The binder, an antibody Fv, covered a surface of translation initiation factor 1A built mainly from β-strands, where hydrophobic side chains lay among charged ones and loops formed the rim.

Target sequence: MEIEEIRIRYPEKDEVIGIVEEKLGGAHFRVACTDGKVRLCRIPGAKKRDLWIDLDMVVLVKPWELQPDERGDIVMKYNEQQVRELKRKKLLD

Starting design: VH: EVQLLESGGRLVQPGGSLTLSCAASGFTVSKHYMSWLRQAPGKGLEWVSGIFRVRGLPYYAASVKGRFTISRDNSKNTLYLQMNSLTADDTAVYYCAKSGSGDDSGSSFDYWGQGTLVTVSS VL: DIQMTQSPSTLSASVGDRVNITCRASQSIEDFLAWYQQKPGKAPKFLMYKASNLHTGVPSRFSGSGSGTEFTLTISSLQPDDFATYYCQHSPYSKVTFGQGTKVEIK

Folding the sequences together gives this model.
Amino acid sequence: MEIEEIRIRYPEKDEVIGIVEEKLGGAHFRVACTDGKVRLCRIPGAKKRDLWIDLDMVVLVKPWELQPDERGDIVMKYNEQQVRELKRKKLLD
Amino acid sequence: EVQLLESGGRLVQPGGSLTLSCAASGFTVSKHYMSWLRQAPGKGLEWVSGIFRVRGLPYYAASVKGRFTISRDNSKNTLYLQMNSLTADDTAVYYCAKSGSGDDSGSSFDYWGQGTLVTVSS
Amino acid sequence: DIQMTQSPSTLSASVGDRVNITCRASQSIEDFLAWYQQKPGKAPKFLMYKASNLHTGVPSRFSGSGSGTEFTLTISSLQPDDFATYYCQHSPYSKVTFGQGTKVEIK
């Protein structure tokens, strides 16, 4: 019997949850974030082959220091169970 | 066939209000980033406001923020622009535009309406 | 905010000429740059996206190049239908900015 336990990575102080709004090519995405801002986000080069992102996925975003309202990195995506928990905790509508 | 049809432009006195409509066909408004843009007589293009697909998040140019409100009615497949506290600087042809449908073109406006003229004059 | 500056503001040319229009961004916009054509009394017409990709139905005499802060729209052999004003546009996120336009006139 194998138990798969997926820890939920909650947003840290400099992170925000978002929903993928649009795919822009080149591992770039427009993400509608829960703080009411829409950001141009990228998948960092080290993660491009390991992180597949599509429309409407719920993702964790780390805004860039220099353009924090406009740019960010996609840190990870949330699965359906994790999304339900985020909604239960009022971190996602 | 994608079509956008703006309406509601007319002559309005300074300080007045006006609502513009953009009826869409051939696509679903709520599935795209939608924008209002304008062009004053003899001038270049100016972005006015946009509304994002997810969560309906609105954004505004500084020149209109607090005076204009973008909205959409998904049951009518229609985009709106409520304009308040109009001044002569708001005189322009107003266009409705949709974002591109391809993966790479979503940051661009691939279809535009014909425009509707708003004139703000005493 | 990012400022987009086009040059020249006006360009006079003859049918058959090669035409180059430059768009400069105040900071890097990678390749998130679109081009539009507009004729008097008409809505803008979408030409190109992502700096160099032609929109469906755009003639192959149009091409684009550049990345970062400097971009060029080229018409390899100007045709009568190409006399128009051309705009560049940047906006991969919340705000949208257009260049001031380049008018291509008949010499």
């Amino acid at each position: 019997m194998e138990i798969e336990e997926i820890r939920i990575r909650y947003p840290e102080k400099d992170e925000v949850i978002g929903i993928v709004e649009e795919k822009l090519g080149g591992a770039h995405f427009r993400v509608a974030c829960t703080d009411g801002k829409v950001r141009l986000c990228r998948i960092p080069g080290a993660k491009k082959r390991d992180l597949w992102i599509d429309l409407d996925m719920v993702v964790l975003v780390k805004p860039w220091e220099l353009q924090p309202d406009e740019r960010g990195d996609i840190v990870m995506k949330y699965n359906e169970q994790q999304v339900r928990e985020l909604k239960r905790k009022k971190l996602l509508d | 066939e994608v079509q956008l049809l703006e309406s509601g432009g007319r002559l309005v006195q300074p300080g007045g209000s006006l609502t513009l409509s953009c009826a869409a066909s051939g696509f679903t408004v709520s599935k795209h980033y939608m924008s209002w843009l304008r062009q004053a007589p003899g001038k270049g293009l100016e972005w006015v406001s946009g509304i994002f697909r997810v969560r309906g998040l609105p954004y505004y140019a500084a020149s209109v923020k607090g005076r204009f409100t973008i909205s959409r009615d998904n049951s009518k497949n229609t985009l709106y622009l409520q304009m308040n506290s109009l001044t002569a600087d708001d005189t322009a042809v107003y266009y409705c535009a949709k974002s591109g449908s391809g993966d790479d073109s979503g940051s661009s406006f691939d279809y535009w309406g014909q425009g509707t003229l708003v004139t703000v004059s005493s | 905010d990012i400022q987009m500056t086009q040059s020249p503001s006006t360009l006079s040319a003859s049918v058959g000429d090669r035409v180059n229009i430059t768009c400069r961004a105040s900071q890097s916009i990678e390749d998130f740059l679109a081009w539009y054509q507009q004729k008097p009394g008409k809505a803008p017409k979408f030409l190109m996206y992502k700096a160099s990709n032609l929109h469906t139905g755009v003639p192959s005499r149009f091409s684009g190049s550049g990345s970062g802060t400097e971009f060029t729209l080229t018409i390899s052999s100007l045709q009568p239908d190409d006399f128009a004003t051309y705009y560049c546009q940047h906006s991969p996120y919340s705000k949208v900015t257009f260049g001031q336009g380049t008018k291509v006139e008949i010499k």

Binder residues carry HC or LC for heavy or light chain, unprefixed residues belong to the target, and numbering is sequential along each chain. All structures and effects on binding were computed, with nothing measured experimentally.

At the start, CDR-H2 lay across I19, E21, A32 and V38, while CDR-H3 reached K23 and L24. The light chain met L24, H28, R30, L40 and R71. Each mutant was built from and compared with the best design so far, called the working design.

## Mutant 1

HC V54W with HC G106D ranked far worse. The valine had nestled against I19, E21 and A32, whereas the glycine only grazed the target. Tryptophan may have been too bulky, but the mutant could not be placed reliably, leaving the cause uncertain.

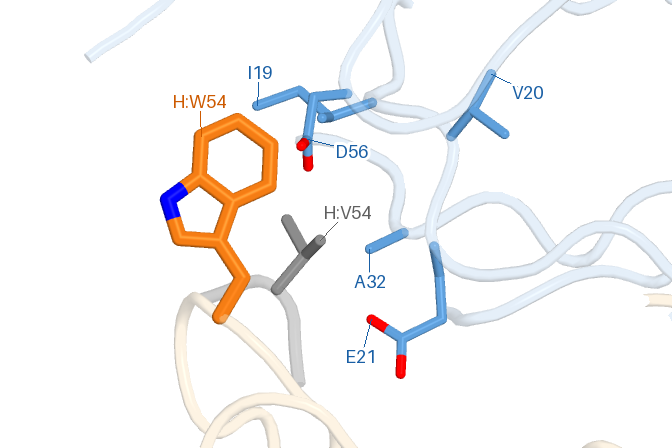
HC V54W is overlaid on the earlier pose near I19, E21 and A32, with the old side chain gray, the new one orange and target residues blue. The close-ups each come from a single predicted structure, whose polar contacts are dashed; the description keeps to bonds found in a majority of the models.

## Mutant 2

LC Y93T left predicted affinity about the same. Threonine kept the tyrosine's contact with L40 and added R39, suggesting that a ring was unnecessary here. The swap was not retained.

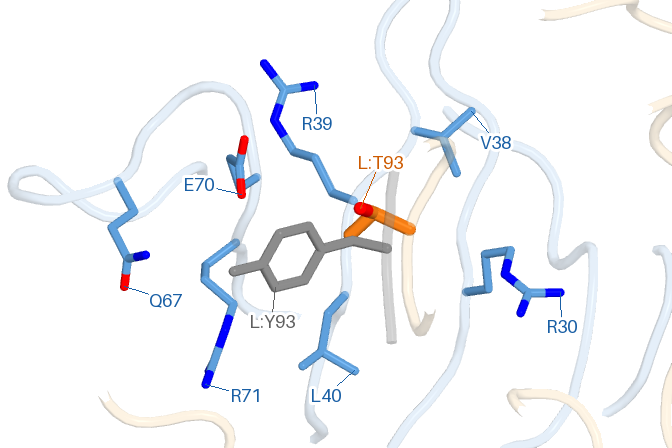
LC Y93T is shown with R39, L40 and Q67.

## Mutant 3

Pairing HC S107E with LC S91N lowered predicted affinity. The glutamate, like the serine before it, merely brushed L24 and R30, while LC N91 gained a backbone hydrogen bond to R30. These contacts did not explain the decline.

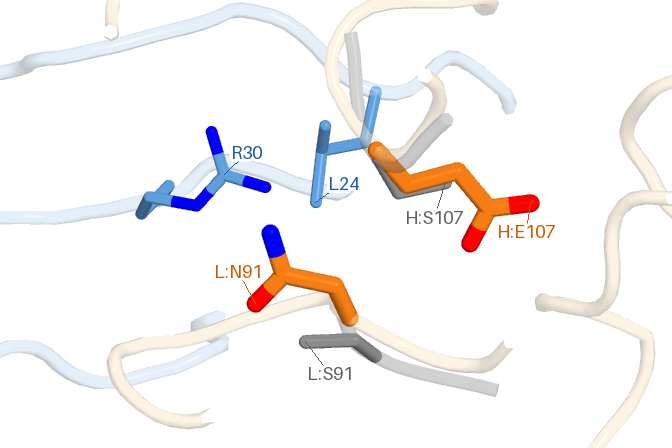
HC S107E and LC S91N appear beside L24 and R30.

## Mutant 4

HC F52W, HC R55P and HC S107K together were strongly disfavored by the calculation. HC F52 had rested on E21, R30 and V38, and HC R55 had formed a salt bridge with D93. No dependable complex emerged. A larger ring, a backbone constrained by proline or a positive charge near R30 could each have interfered.

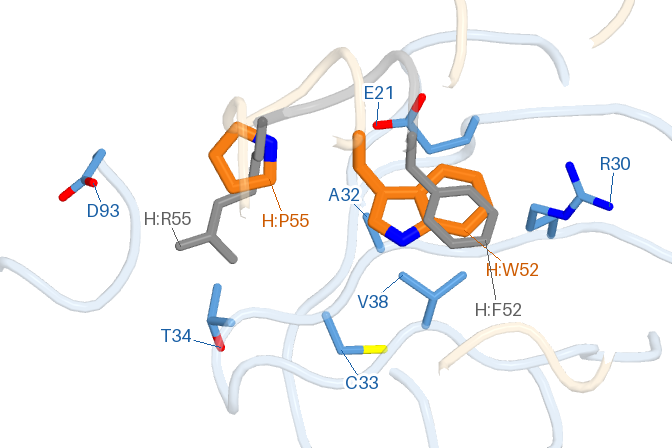
HC F52W and HC R55P are shown with E21, R30, V38 and D93.

## Mutant 5

With HC R53H and HC Y59F, predicted affinity was much lower. The arginine had hydrogen-bonded to the backbone of V20 and E21 and paired with D56, and the tyrosine had bonded to the backbone of G36 and V38. Histidine is shorter and mostly neutral, and phenylalanine lacks a hydroxyl, so lost polar contacts were a plausible cause, although the mutant's placement was uncertain.

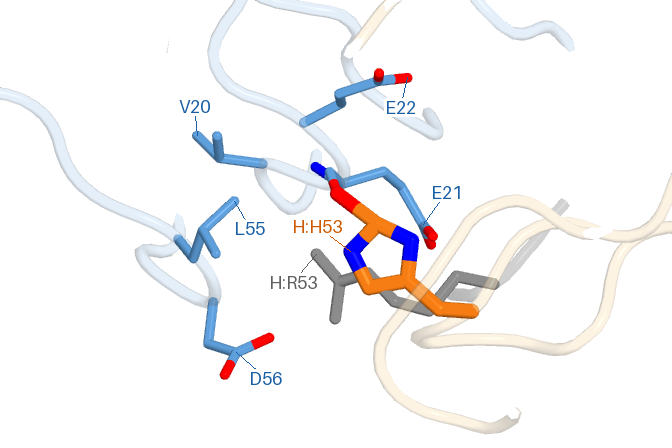
HC R53H appears near V20, E21 and D56.

## Mutant 6

The combination of HC L57F, HC G100D and LC P92L ranked better and became the working design. HC F57 kept the leucine's contacts with A32 and G36 and also reached V38. LC L92 preserved the proline's packing against L40 and backbone hydrogen bond to R30, while HC D100 made no lasting contact.

Nearby, HC Y33 gained contact with E22 and HC R53 with L55, though HC V54 lost A32 and HC Y59 lost its bond to G36. Wider hydrophobic coverage by the ring may have helped, but no swap was tested alone.

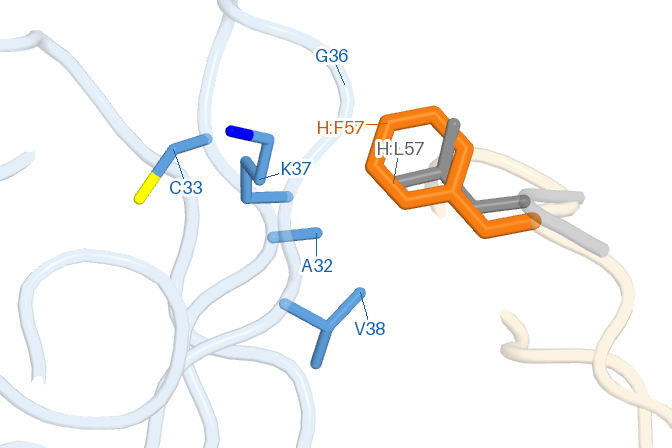
HC L57F is shown with A32, G36 and V38.

## Mutant 7

HC S101Y plus LC F32L sharply lowered predicted affinity. The serine had fitted against E22 and L55 and shared a backbone hydrogen bond with K23, while the phenylalanine had covered L24 and H28. Crowding at the first site or thinner packing at the second was possible, but there was no trustworthy structure to check.

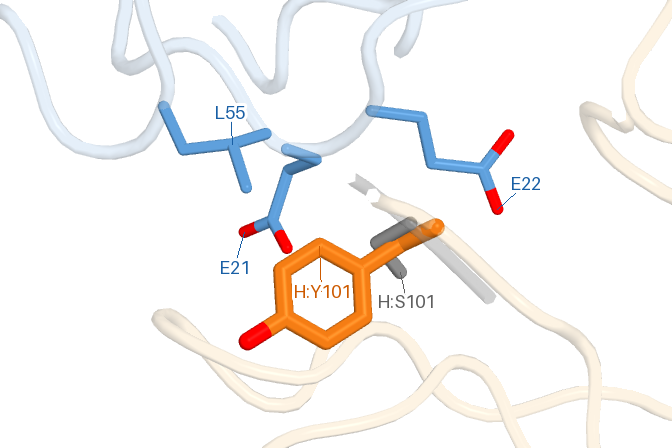
HC S101Y appears beside E21, E22 and L55.

## Mutant 8

HC Y59L with LC Y93H ranked worse. Leucine gave up the tyrosine's contact with V38. Histidine stayed against E70 but lacked the hydrogen bonds to Q67 and R71 that LC Y93 made in the working design. Since threonine had been tolerated there, the loss at V38 seemed the likelier cause.

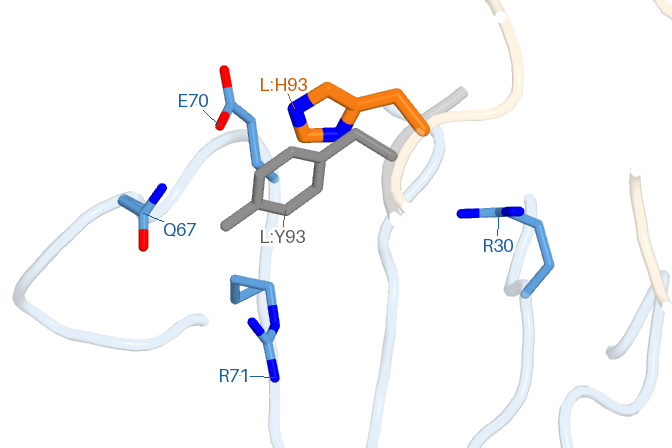
LC Y93H is shown with Q67, E70 and R71.

## Mutant 9

Combining HC Y59F, HC D104L and LC E30S gave much lower predicted affinity. The original residues had touched V38, touched G25 and formed a salt bridge with R71, respectively. The swaps removed a hydroxyl and negative charges, but without a reliable complex their contributions remained unclear.

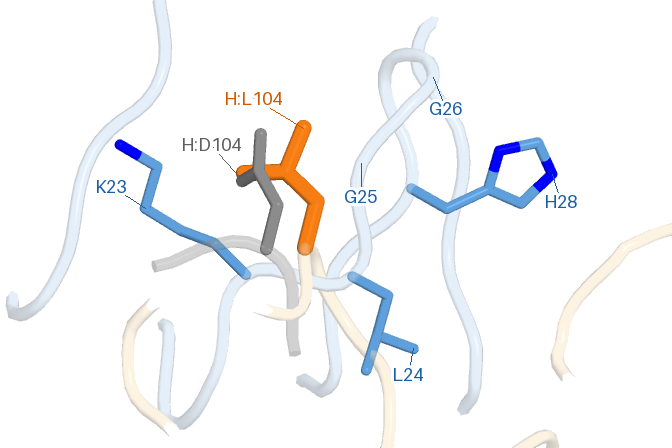
HC D104L is overlaid on the earlier pose near K23, L24 and G25.

## Mutant 10

HC R55F alone raised predicted affinity and was carried forward. Arginine had offered a salt bridge to D93, a backbone hydrogen bond to E21 and contact with A32. Phenylalanine instead lay against both I19 and A32. Among other shifts, HC V54 regained A32 as HC F57 lost it, and HC D103 paired with K23.

The ring probably suited this nonpolar patch better than a flexible, charged side chain. Exposed salt bridges often contribute little because water competes for both partners.

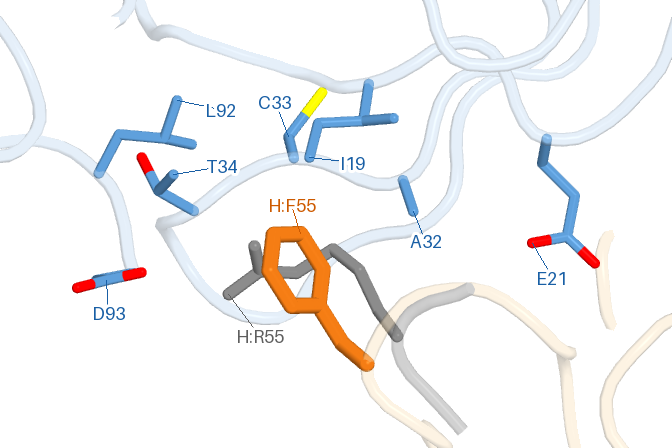
HC R55F appears with I19, E21, A32 and D93.

## Mutant 11

HC R53H, HC V54K and HC D103E together ranked far worse, and the modelling yielded no convincing arrangement. The swaps removed the arginine that had engaged V20, E21 and D56, put a charge where valine had met I19 and A32, and lengthened the partner of K23. Any of these could have contributed.

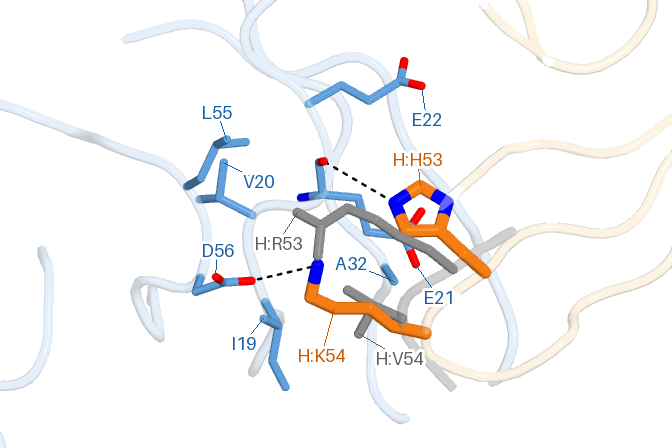
HC V54K and HC R53H are shown with I19, E21, A32 and D56.

## Mutant 12

For HC F52L, HC R53N and LC L92I, predicted affinity was far lower. HC L52 still touched E21 but lost R30 and V38. HC N53 kept only its backbone hydrogen bond to E21, giving up the D56 salt bridge and the arginine's bonds to the target backbone. LC I92 matched leucine's contacts, which pointed toward the shortened CDR-H2 side chains as the cause.

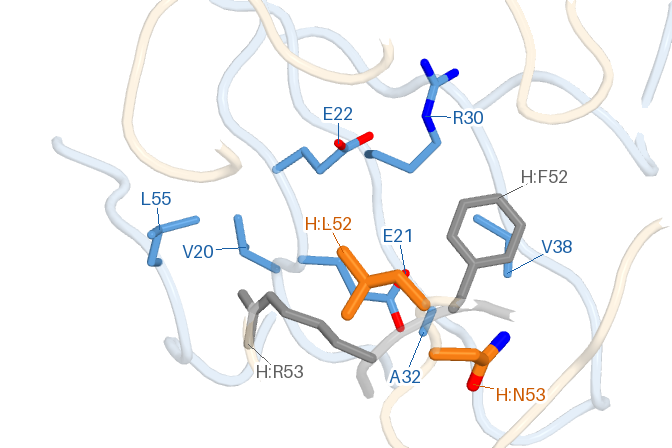
HC R53N and HC F52L appear near V20, E21, R30 and V38.

## Mutant 13

HC F57P with LC Y93L was disfavored by the calculation. Proline kept V38 but lost G36, and nearby HC V54 no longer packed against E21 or A32, perhaps because the loop had changed shape. LC L93 retained E70 but lost Q67 and R71, so neither swap could be singled out.

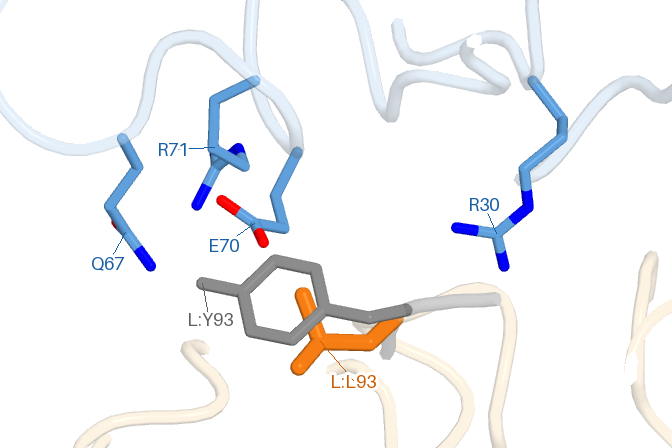
LC Y93L is shown with Q67, E70 and R71.

## Mutant 14

LC Y93G ranked about level with the working design and was not adopted. The tyrosine's contacts with Q67, E70 and R71 gave way to a backbone hydrogen bond to R30. A side chain that looked well connected thus appeared to add little net benefit.

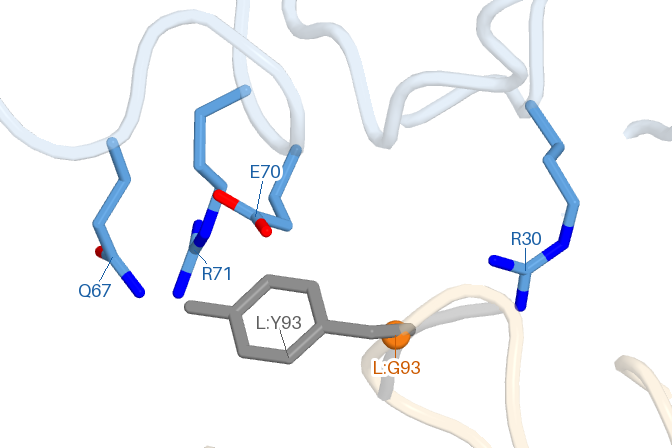
LC Y93G appears with R30, Q67, E70 and R71.

## Mutant 15

HC D104N plus LC Y93W made no appreciable difference to predicted affinity. HC N104 hydrogen-bonded to the backbone of K23 and G25, where aspartate had only skimmed the surface. Tryptophan lay against E70 and R71 without the tyrosine's hydrogen bonds. The effects may have been small or may have cancelled, and neither swap was kept.

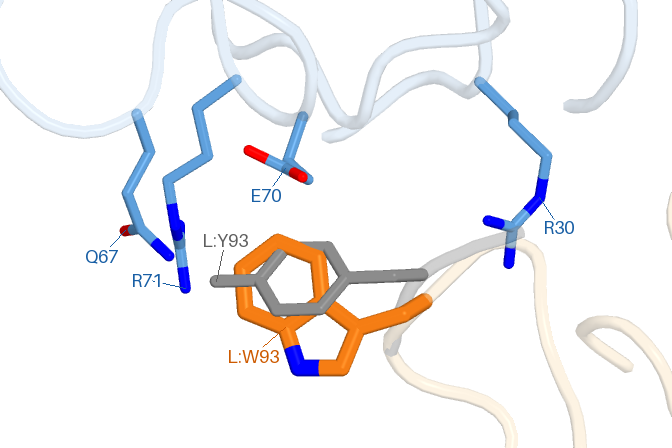
LC Y93W is shown beside Q67, E70 and R71.

## Mutant 16

HC S107E and LC S91N, the pair from mutant 3, were now favored by the calculation and joined the working design. This time the glutamate formed a salt bridge with R30, which serine had scarcely reached. LC N91 maintained an existing backbone hydrogen bond to R30. HC D104 gained contact with L24, while HC D103 lost its salt bridge to K23.

The swaps adopted in between may have positioned the loops so that glutamate could meet R30, which would explain why the same pair fared differently in the two backgrounds.

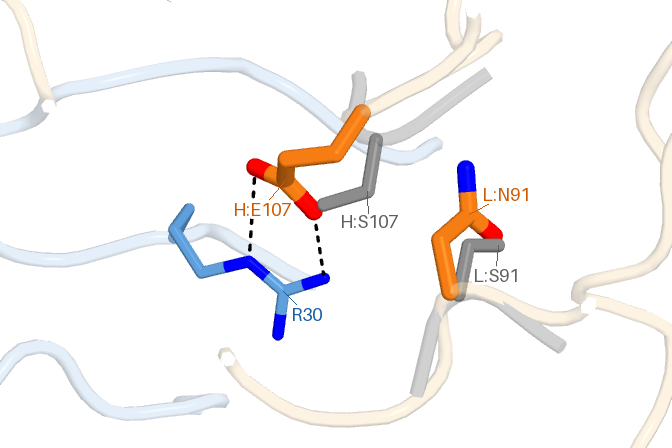
HC S107E and LC S91N appear with R30.

## Mutant 17

After LC Y93F, predicted affinity was essentially unchanged. The ring still lay against L40, E70 and R71, and the missing hydrogen bonds to Q67 and R71 again seemed dispensable. The working design kept tyrosine.

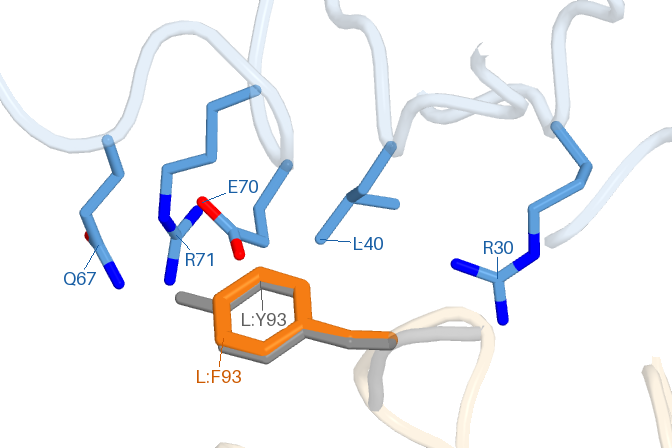
LC Y93F is shown with L40, Q67, E70 and R71.

## Mutant 18

HC F55V, LC L92S and LC S94I together ranked far worse. The original residues had covered I19 and A32, packed against L40 and hydrogen-bonded to the V38 backbone, respectively. Reduced hydrophobic coverage and the missing LC S94 hydroxyl were possible causes, though the new contacts could not be modelled with confidence.

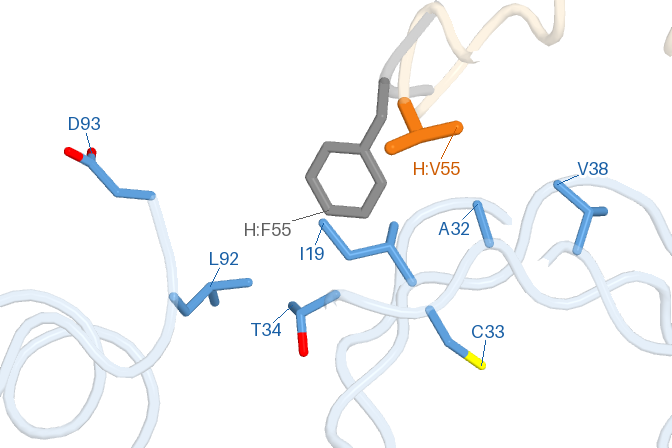
HC F55V is overlaid on the earlier pose near I19 and A32.

## What the predictions favored

The best design was mutant 16, carrying HC R55F, HC L57F, HC G100D, HC S107E, LC S91N and LC P92L. It ranked far better than the start, and its interface was predicted with confidence.

Final design: VH: EVQLLESGGRLVQPGGSLTLSCAASGFTVSKHYMSWLRQAPGKGLEWVSGIFRVFGFPYYAASVKGRFTISRDNSKNTLYLQMNSLTADDTAVYYCAKSDSGDDSGESFDYWGQGTLVTVSS VL: DIQMTQSPSTLSASVGDRVNITCRASQSIEDFLAWYQQKPGKAPKFLMYKASNLHTGVPSRFSGSGSGTEFTLTISSLQPDDFATYYCQHNLYSKVTFGQGTKVEIK

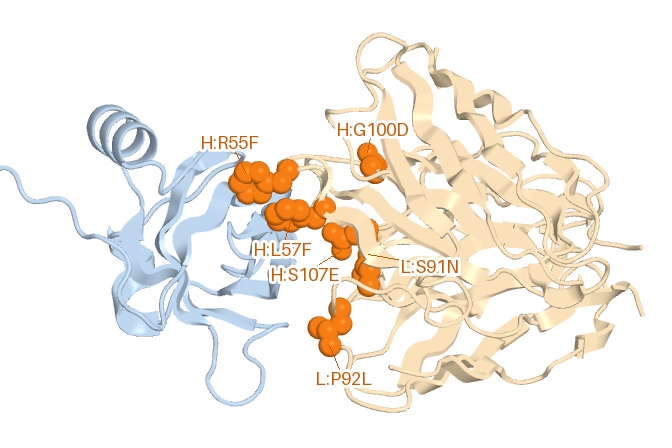
The final complex is shown with the target pale blue, the binder pale orange and side chains that differ from the start as orange spheres.

The predictions favored a CDR-H2 that spread hydrophobic side chains over I19, A32 and V38: aromatic rings at HC 52, 55, 57 and 59 and a compact valine at HC 54. Beside them, a long, positive arginine at HC 53 reached D56 and the backbone of V20 and E21. Of the adopted swaps, only HC R55F was shown to help on its own.

Around R30, the preferred design supplied backbone hydrogen bonds from LC 91 and 92 and a glutamate at HC 107, favored only in the setting where it formed a salt bridge. Hydrophobic LC F32 and LC L92 covered the L24 and L40 patch, and acidic LC E30 met R71. LC 93 accepted both small and aromatic residues with little effect.

The changes to avoid, as far as combined swaps could show, were replacing HC F52, HC R53, HC V54 or HC Y59, introducing proline at HC 55 or 57, and shrinking the side chains that covered the target's hydrophobic patches.